The target is a carrier domain-containing protein.

Target sequence: MNSSTPPSAPATTDLIANLLVDKFQVDRADISTDTPMTDLLTDSLMVVEMAITLKDELGVSTTEDELRQLTFGAFAARIDQRRIG

Starting antibody Fv, numbered sequentially along each chain: VH: QVQLPESGPRLVKPSETLSLTCSVSGESINRRSHLWTWIRQHPGKGLEWIGNIYYNGRTYYSPSLKTRLTISIDTSKNQFYLRLNSATAADTAVYYCARLNVSEDDDGSFHIGMDVWGQGTTVTVSS VL: DIVMTQSPLSLPVTPGEPASISCRSSQSLDEIFDYIYLDWYLQKPGQSPQLLIYLLSNRASGVPDRFSGSGSGTYFTLKISRVEAEDVGVYYCMQIYRYPYTFGQGTKVEIK

Here is the predicted structure of the unmutated complex.
Amino acid sequence: MNSSTPPSAPATTDLIANLLVDKFQVDRADISTDTPMTDLLTDSLMVVEMAITLKDELGVSTTEDELRQLTFGAFAARIDQRRIG
Amino acid sequence: QVQLPESGPRLVKPSETLSLTCSVSGESINRRSHLWTWIRQHPGKGLEWIGNIYYNGRTYYSPSLKTRLTISIDTSKNQFYLRLNSATAADTAVYYCARLNVSEDDDGSFHIGMDVWGQGTTVTVSS
Amino acid sequence: DIVMTQSPLSLPVTPGEPASISCRSSQSLDEIFDYIYLDWYLQKPGQSPQLLIYLLSNRASGVPDRFSGSGSGTYFTLKISRVEAEDVGVYYCMQIYRYPYTFGQGTKVEIK
Repeated sequence: MNSSTPPSAPATTDLIANLLVDKFQVDRADISTDTPMTDLLTDSLMVVEMAITLKDELGVSTTEDELRQLTFGAFAARIDQRRIG
Repeated sequence: QVQLPESGPRLVKPSETLSLTCSVSGESINRRSHLWTWIRQHPGKGLEWIGNIYYNGRTYYSPSLKTRLTISIDTSKNQFYLRLNSATAADTAVYYCARLNVSEDDDGSFHIGMDVWGQGTTVTVSS
Repeated sequence: DIVMTQSPLSLPVTPGEPASISCRSSQSLDEIFDYIYLDWYLQKPGQSPQLLIYLLSNRASGVPDRFSGSGSGTYFTLKISRVEAEDVGVYYCMQIYRYPYTFGQGTKVEIK
């Protein structure tokens, strides 16, 4: 049992939220820790574009399942653990 | 059959606004699987991507045109538009609209490509 | 921007013979969700472009099986196993991996 599953670092959470708002025109008010990612990336092209954007901006590879099945908070925490630097 | 006729003035004077309409027939423009695209082709040259507009109004623009470019969509008229301000002779081209289709087949196979194109309209920017 | 460079720019062909067109990208087109985001278009004389190959190697509807696409990284190839007269026109590769989307400069295929 891992009692220390970290929350997303504030920088990573903010970076991903900023990408969603700035690049994908998601309403900032719709983004919270418990928001399902499927509510933010509502179609297959947005999912593909987000995967490419995360590789470009954060140097992180992601899976389609992560982008569709996690909450924003869980997703951001997973990405934070993968970042180089 | 889906068709994408382009329309607008064929002659534009320098410094004026180049304005084109793409009318989508045979399907609704308001679909999550489709982006609506402008492409141009200068005389004797290759293809240049201008920009996309998504069904929800999200846009991506070519950086070389971004400061002069507006692409917009009107779902009630089933049309999308190109406005390019401050036209110069360098904007003389054939302008195409195209559907960028993003879809999955029944077997889960993914598709992404411009599978429907308009006939193209020639716009000349000249005194 | 990702620059797409095609070779050759002009390709005279004899009907019945194979043909090959290459396309090189200035940056790697990485595989995302098991796909490479590169398309091929054909513009026949006097016509609008038409989709030929999507996502590297998939033929668009109605495209004959003599057309095939392949490649990885920065180097991609369109092959025509046996050229026919109807295959004349200008072939463009296009990356749809990163905005801005970019085309190669085109390869004109014509009967010699």

All structures and binding changes here are computed predictions, unconfirmed by measurement.

## Mutant 1

Consider Y to L at heavy position 60 with Y to K at light position 37. Heavy Y60 hydrogen-bonds to the backbone of target K23, and light Y37 rests against target V48. Does the pair raise, lower, or preserve binding?

It lowers predicted binding, so we keep the starting design. Heavy L60 only grazes target K23. Light K37 still meets target V48, but light D30 loses its salt bridge to target K55. Either swap could be responsible.

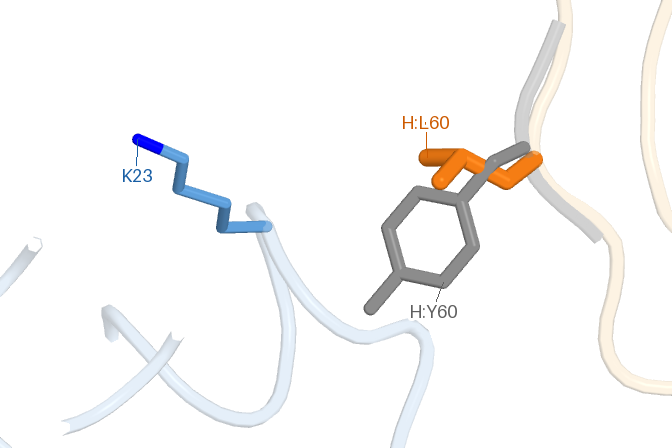
Y to L at heavy 60 beside target K23, with the old binder overlaid on the new pose (old side chain gray, new orange, target blue). Throughout, dashed lines are the polar contacts of just the one model drawn; the description keeps to bonds found in a majority of the models.

## Mutant 2

Heavy L35 leans on target L45. Does L to V at this position damage binding?

It doesn't; predicted binding is about the same, and the swap is not kept. The shorter valine hardly reaches target L45, suggesting that this contact contributes little.

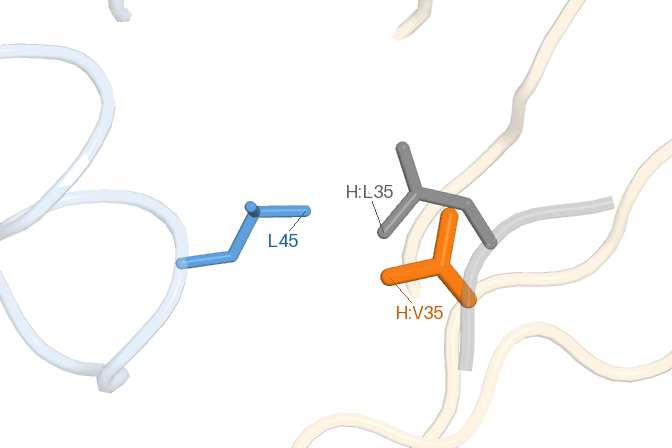
L to V at heavy 35, beside target L45.

## Mutant 3

Light F33 nestles among target V47, V48, A51, T63 and E64. Should F to I here be considered a gain-of-binding swap?

No, predicted binding falls sharply, and phenylalanine stays. The complex cannot be modelled reliably, so the new contacts are unknown. Isoleucine is hydrophobic too, but its branched shape probably cannot replace a broad, flat ring.

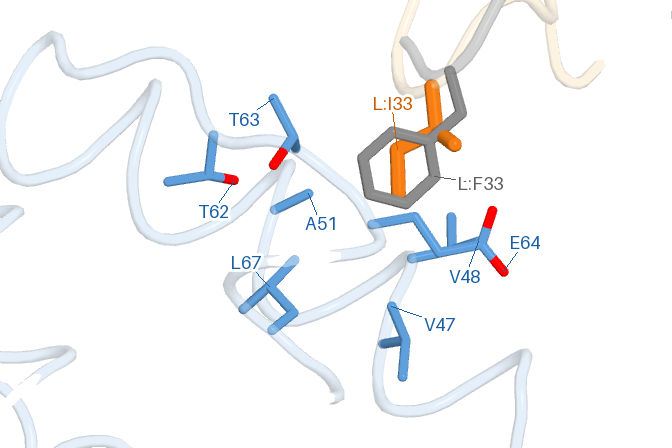
F to I at light 33, with target V47, V48, A51, T63 and E64.

## Mutant 4

Consider F to H at light position 33, facing that same target patch. Does it raise, lower, or preserve binding?

It greatly lowers predicted binding and is discarded. Again, no trustworthy structure emerges. Histidine offers a ring, but perhaps one too small and polar for the target's valines and alanine.

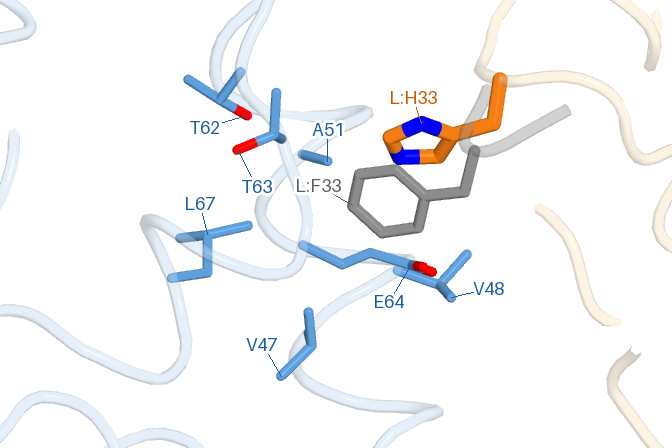
F to H at light 33, with target V47, V48, A51, T63 and E64.

## Mutant 5

Heavy R58 touches target F24, Q25 and M46 and forms a salt bridge with E49, while heavy F110 covers target S44 and V48. Does R to G at heavy position 58, with F to I at heavy position 110, damage binding?

It does; predicted binding suffers badly, and the starting design stands. The binder's placement is too uncertain to read contacts. Both swaps remove bulk, and glycine may loosen its loop, but we cannot separate their effects.

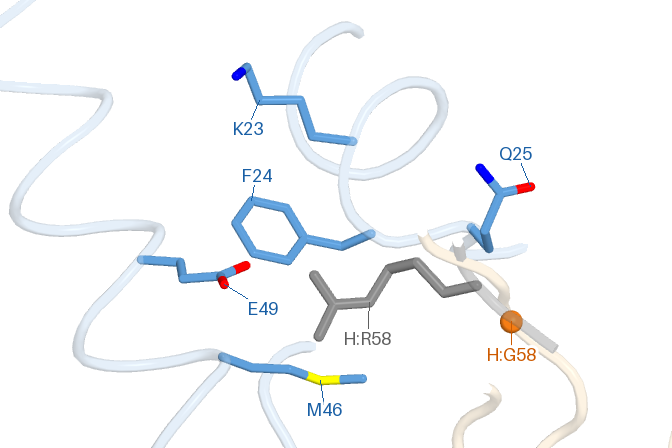
R to G at heavy 58, with target F24, Q25, M46 and E49.

## Mutant 6

Take F to Y at heavy position 110, over target S44 and V48, with Y to K at light position 101, where tyrosine just brushes target E49. Is this a gain-of-binding mutant?

Yes, it gains predicted binding and becomes the best design so far. Heavy Y110 keeps the ring's contacts, reaches target E64, and hydrogen-bonds to target E64 and R68. Light K101 forms a salt bridge with target E49. Both swaps give charged target residues a partner, so either or both may help.

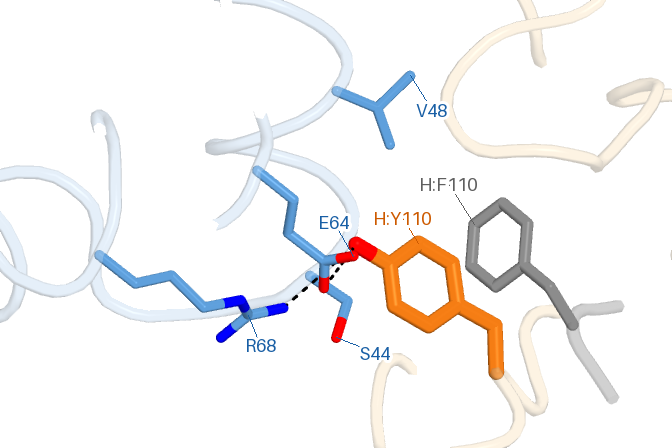
F to Y at heavy 110, with target S44, V48, E64 and R68.

## Mutant 7

Consider E to Y at heavy position 104. The glutamate hydrogen-bonds to target S44 and pairs with target R68, but lies near the like-charged target E64. Does binding rise, fall, or hold?

It is predicted to fall steeply, so glutamate stays. Heavy Y104 hydrogen-bonds to target E64, while heavy Y110 loses its own bond there. The glutamate's links to target S44 and R68 vanish, and they apparently outweigh any repulsion.

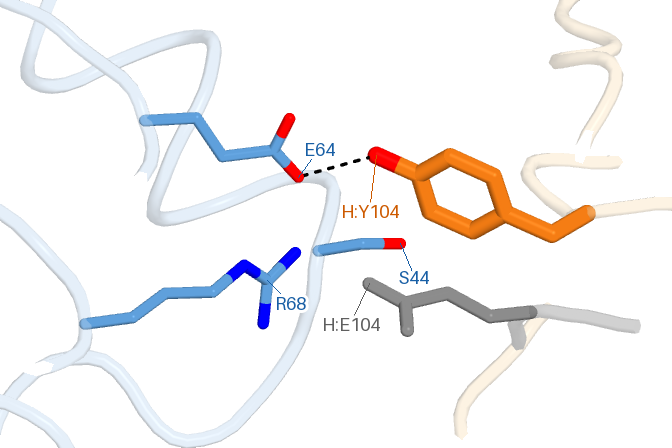
E to Y at heavy 104, with target S44, E64 and R68.

## Mutant 8

In the best design so far, heavy R58 lies against target Q25 and M46. Does R to K here damage binding?

It doesn't; computed binding is stable, and we retain arginine. Lysine keeps only the contact with target Q25, so another long, positive side chain seems adequate.

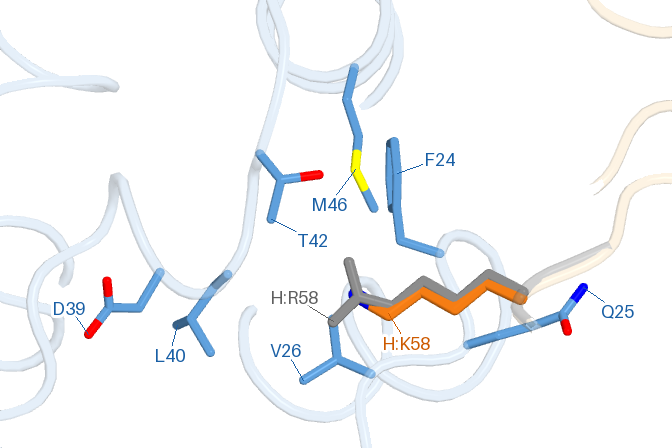
R to K at heavy 58, with target Q25, M46 and their neighbors.

## Mutant 9

Heavy L35 now makes only glancing contact with target D43. Should L to P here count as a gain-of-binding swap?

Yes, predicted binding improves, and proline is carried forward. It too hardly touches target D43, so direct contact does not explain the gain. Elsewhere, heavy R32 gains a backbone hydrogen bond to target T42, and heavy R58 trades target M46 for V26 and the L40 backbone, though heavy Y110 loses its bond to target R68. Proline restricts the backbone and may settle its loop favorably.

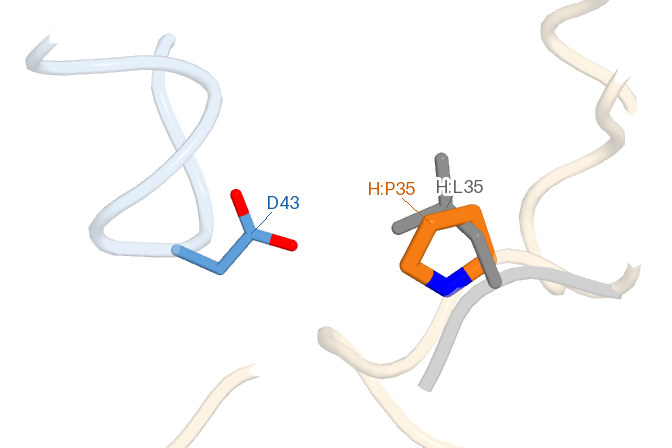
L to P at heavy 35, beside target D43.

## Mutant 10

Consider I to W at heavy position 112, where isoleucine meets target L45. Does it raise, lower, or preserve binding?

It lowers modelled binding severely and is dropped. Tryptophan spreads across target S44, L45 and V48, but heavy R32 loses its backbone bond to target T42, and heavy Y54 loses its bond to target D43 and contact with M46. The extra bulk probably displaces neighboring interactions.

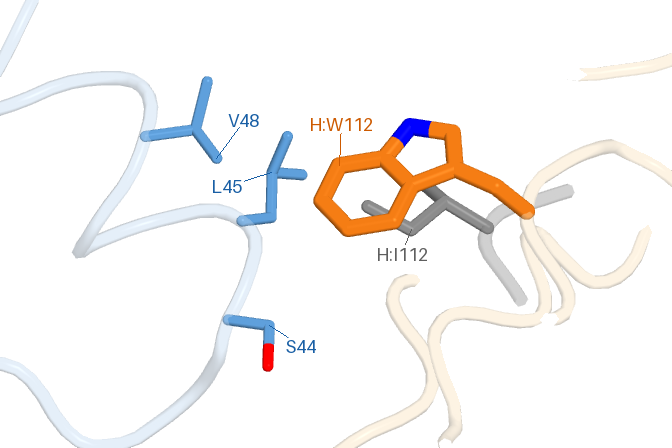
I to W at heavy 112, with target S44, L45 and V48.

## Mutant 11

Heavy Y110 sits against target S44 and E64, hydrogen-bonding to the latter. Does Y to H here damage binding?

It does; predicted binding suffers, and tyrosine remains. Histidine preserves the hydrogen bond but loses the packing, suggesting that the larger ring's fit matters too.

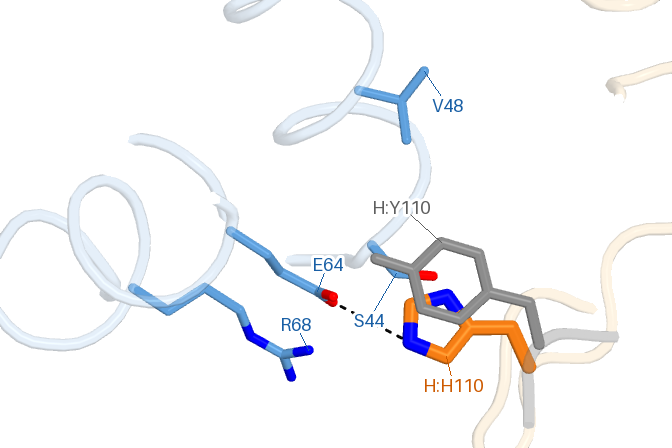
Y to H at heavy 110, with target S44, V48, E64 and R68.

## Mutant 12

Light Y99 touches target E49 and hydrogen-bonds to it. Should Y to R here be considered a gain-of-binding swap?

Yes, it gains computed binding and joins the best design so far. Arginine forms a salt bridge with target E49 and a hydrogen bond to the target K23 backbone. Its positive charge and long reach likely suit this acidic spot.

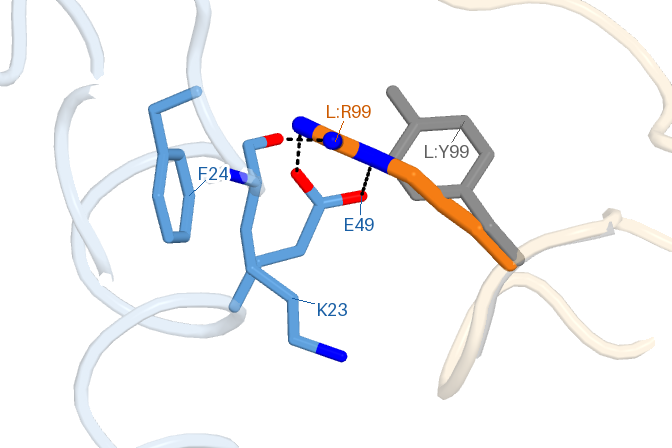
Y to R at light 99, with target K23, F24 and E49.

## Mutant 13

Consider F to R at light position 33, whose ring still contacts target V47, V48, A51, T63 and E64. Does binding rise, fall, or hold?

Predicted binding falls a long way, so phenylalanine stays. Arginine forms a salt bridge with target E64, but abandons the hydrophobic patch and approaches the positive target R68. As with isoleucine and histidine, losing the broad nonpolar ring is the likely cost.

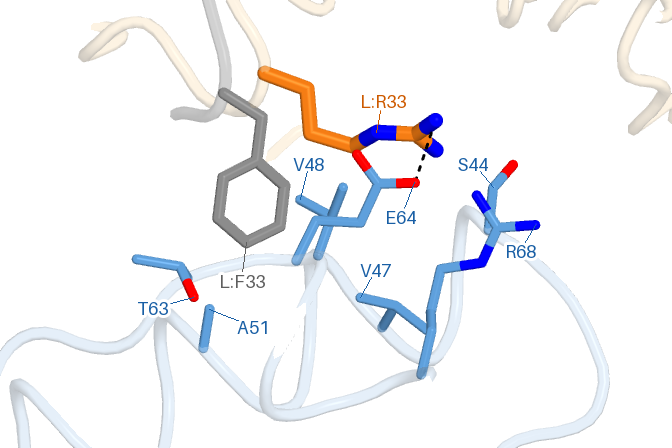
F to R at light 33, with target V47, V48, A51, E64 and R68.

## Mutant 14

Light Y97 rests on target I52. Does Y to L here damage binding?

It doesn't; predicted binding is essentially unchanged, and the swap is set aside. Leucine still contacts target I52, now joined by light D30. A nonpolar surface seems sufficient here, even without a ring.

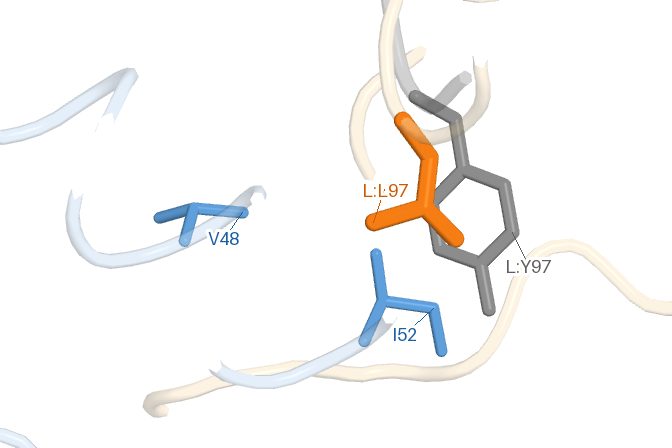
Y to L at light 97, with target V48 and I52.

## Mutant 15

Heavy R58 contacts target Q25 and V26 and bonds to the L40 backbone, while light R98 forms a salt bridge with target D56. Does R to L at heavy position 58, with R to I at light position 98, make a gain-of-binding mutant?

No, it loses predicted binding, and neither swap is kept. Heavy L58 touches target Q25 and M46, and light I98 only skims target I52. Losing the arginines' polar bonds plausibly hurts, though each swap's share is unknown.

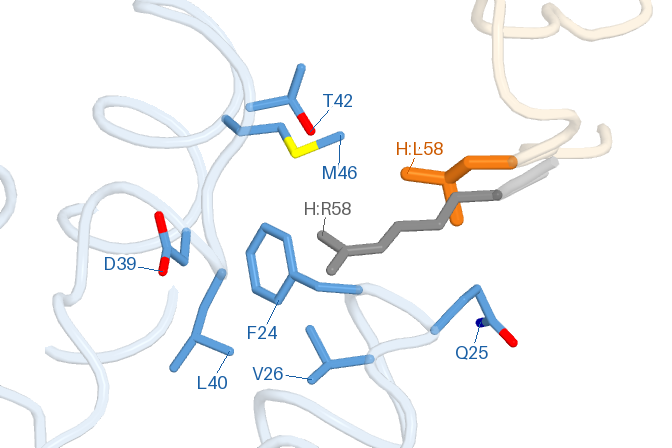
R to L at heavy 58, with target Q25, V26, L40 and M46.

## What does this target want?

The overall best is mutant 12, carrying heavy P35 and Y110 with light R99 and K101. It is predicted to bind far better than the start, with a confidently modelled interface.

Its sequence: VH: QVQLPESGPRLVKPSETLSLTCSVSGESINRRSHPWTWIRQHPGKGLEWIGNIYYNGRTYYSPSLKTRLTISIDTSKNQFYLRLNSATAADTAVYYCARLNVSEDDDGSYHIGMDVWGQGTTVTVSS VL: DIVMTQSPLSLPVTPGEPASISCRSSQSLDEIFDYIYLDWYLQKPGQSPQLLIYLLSNRASGVPDRFSGSGSGTYFTLKISRVEAEDVGVYYCMQIYRRPKTFGQGTKVEIK

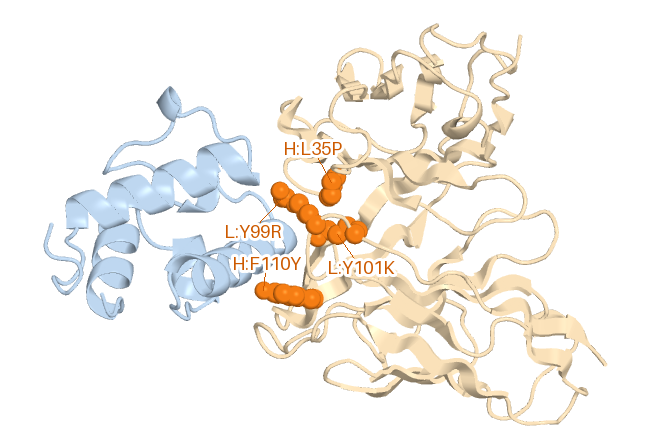
The final complex, with target pale blue, binder pale orange and changed side chains as orange spheres.

The predictions favor a closely fitted hydrophobic center: phenylalanine at light 33 against target V47, V48 and A51, isoleucine at heavy 112 against target L45, and tyrosine or leucine at light 97 against target I52.

Around it, they favor complementary polar partners: light R99 for target E49, heavy E104 for target R68, and heavy Y110 for target E64. Light K101 and R98 also pair with target acids, although neither is tested alone. Heavy 58 accepts arginine or lysine, and heavy 35 does best with proline, perhaps through loop shape.

They argue against replacing light F33 with a smaller or charged residue, crowding heavy 112, shrinking the ring at heavy 110, or giving up established salt bridges.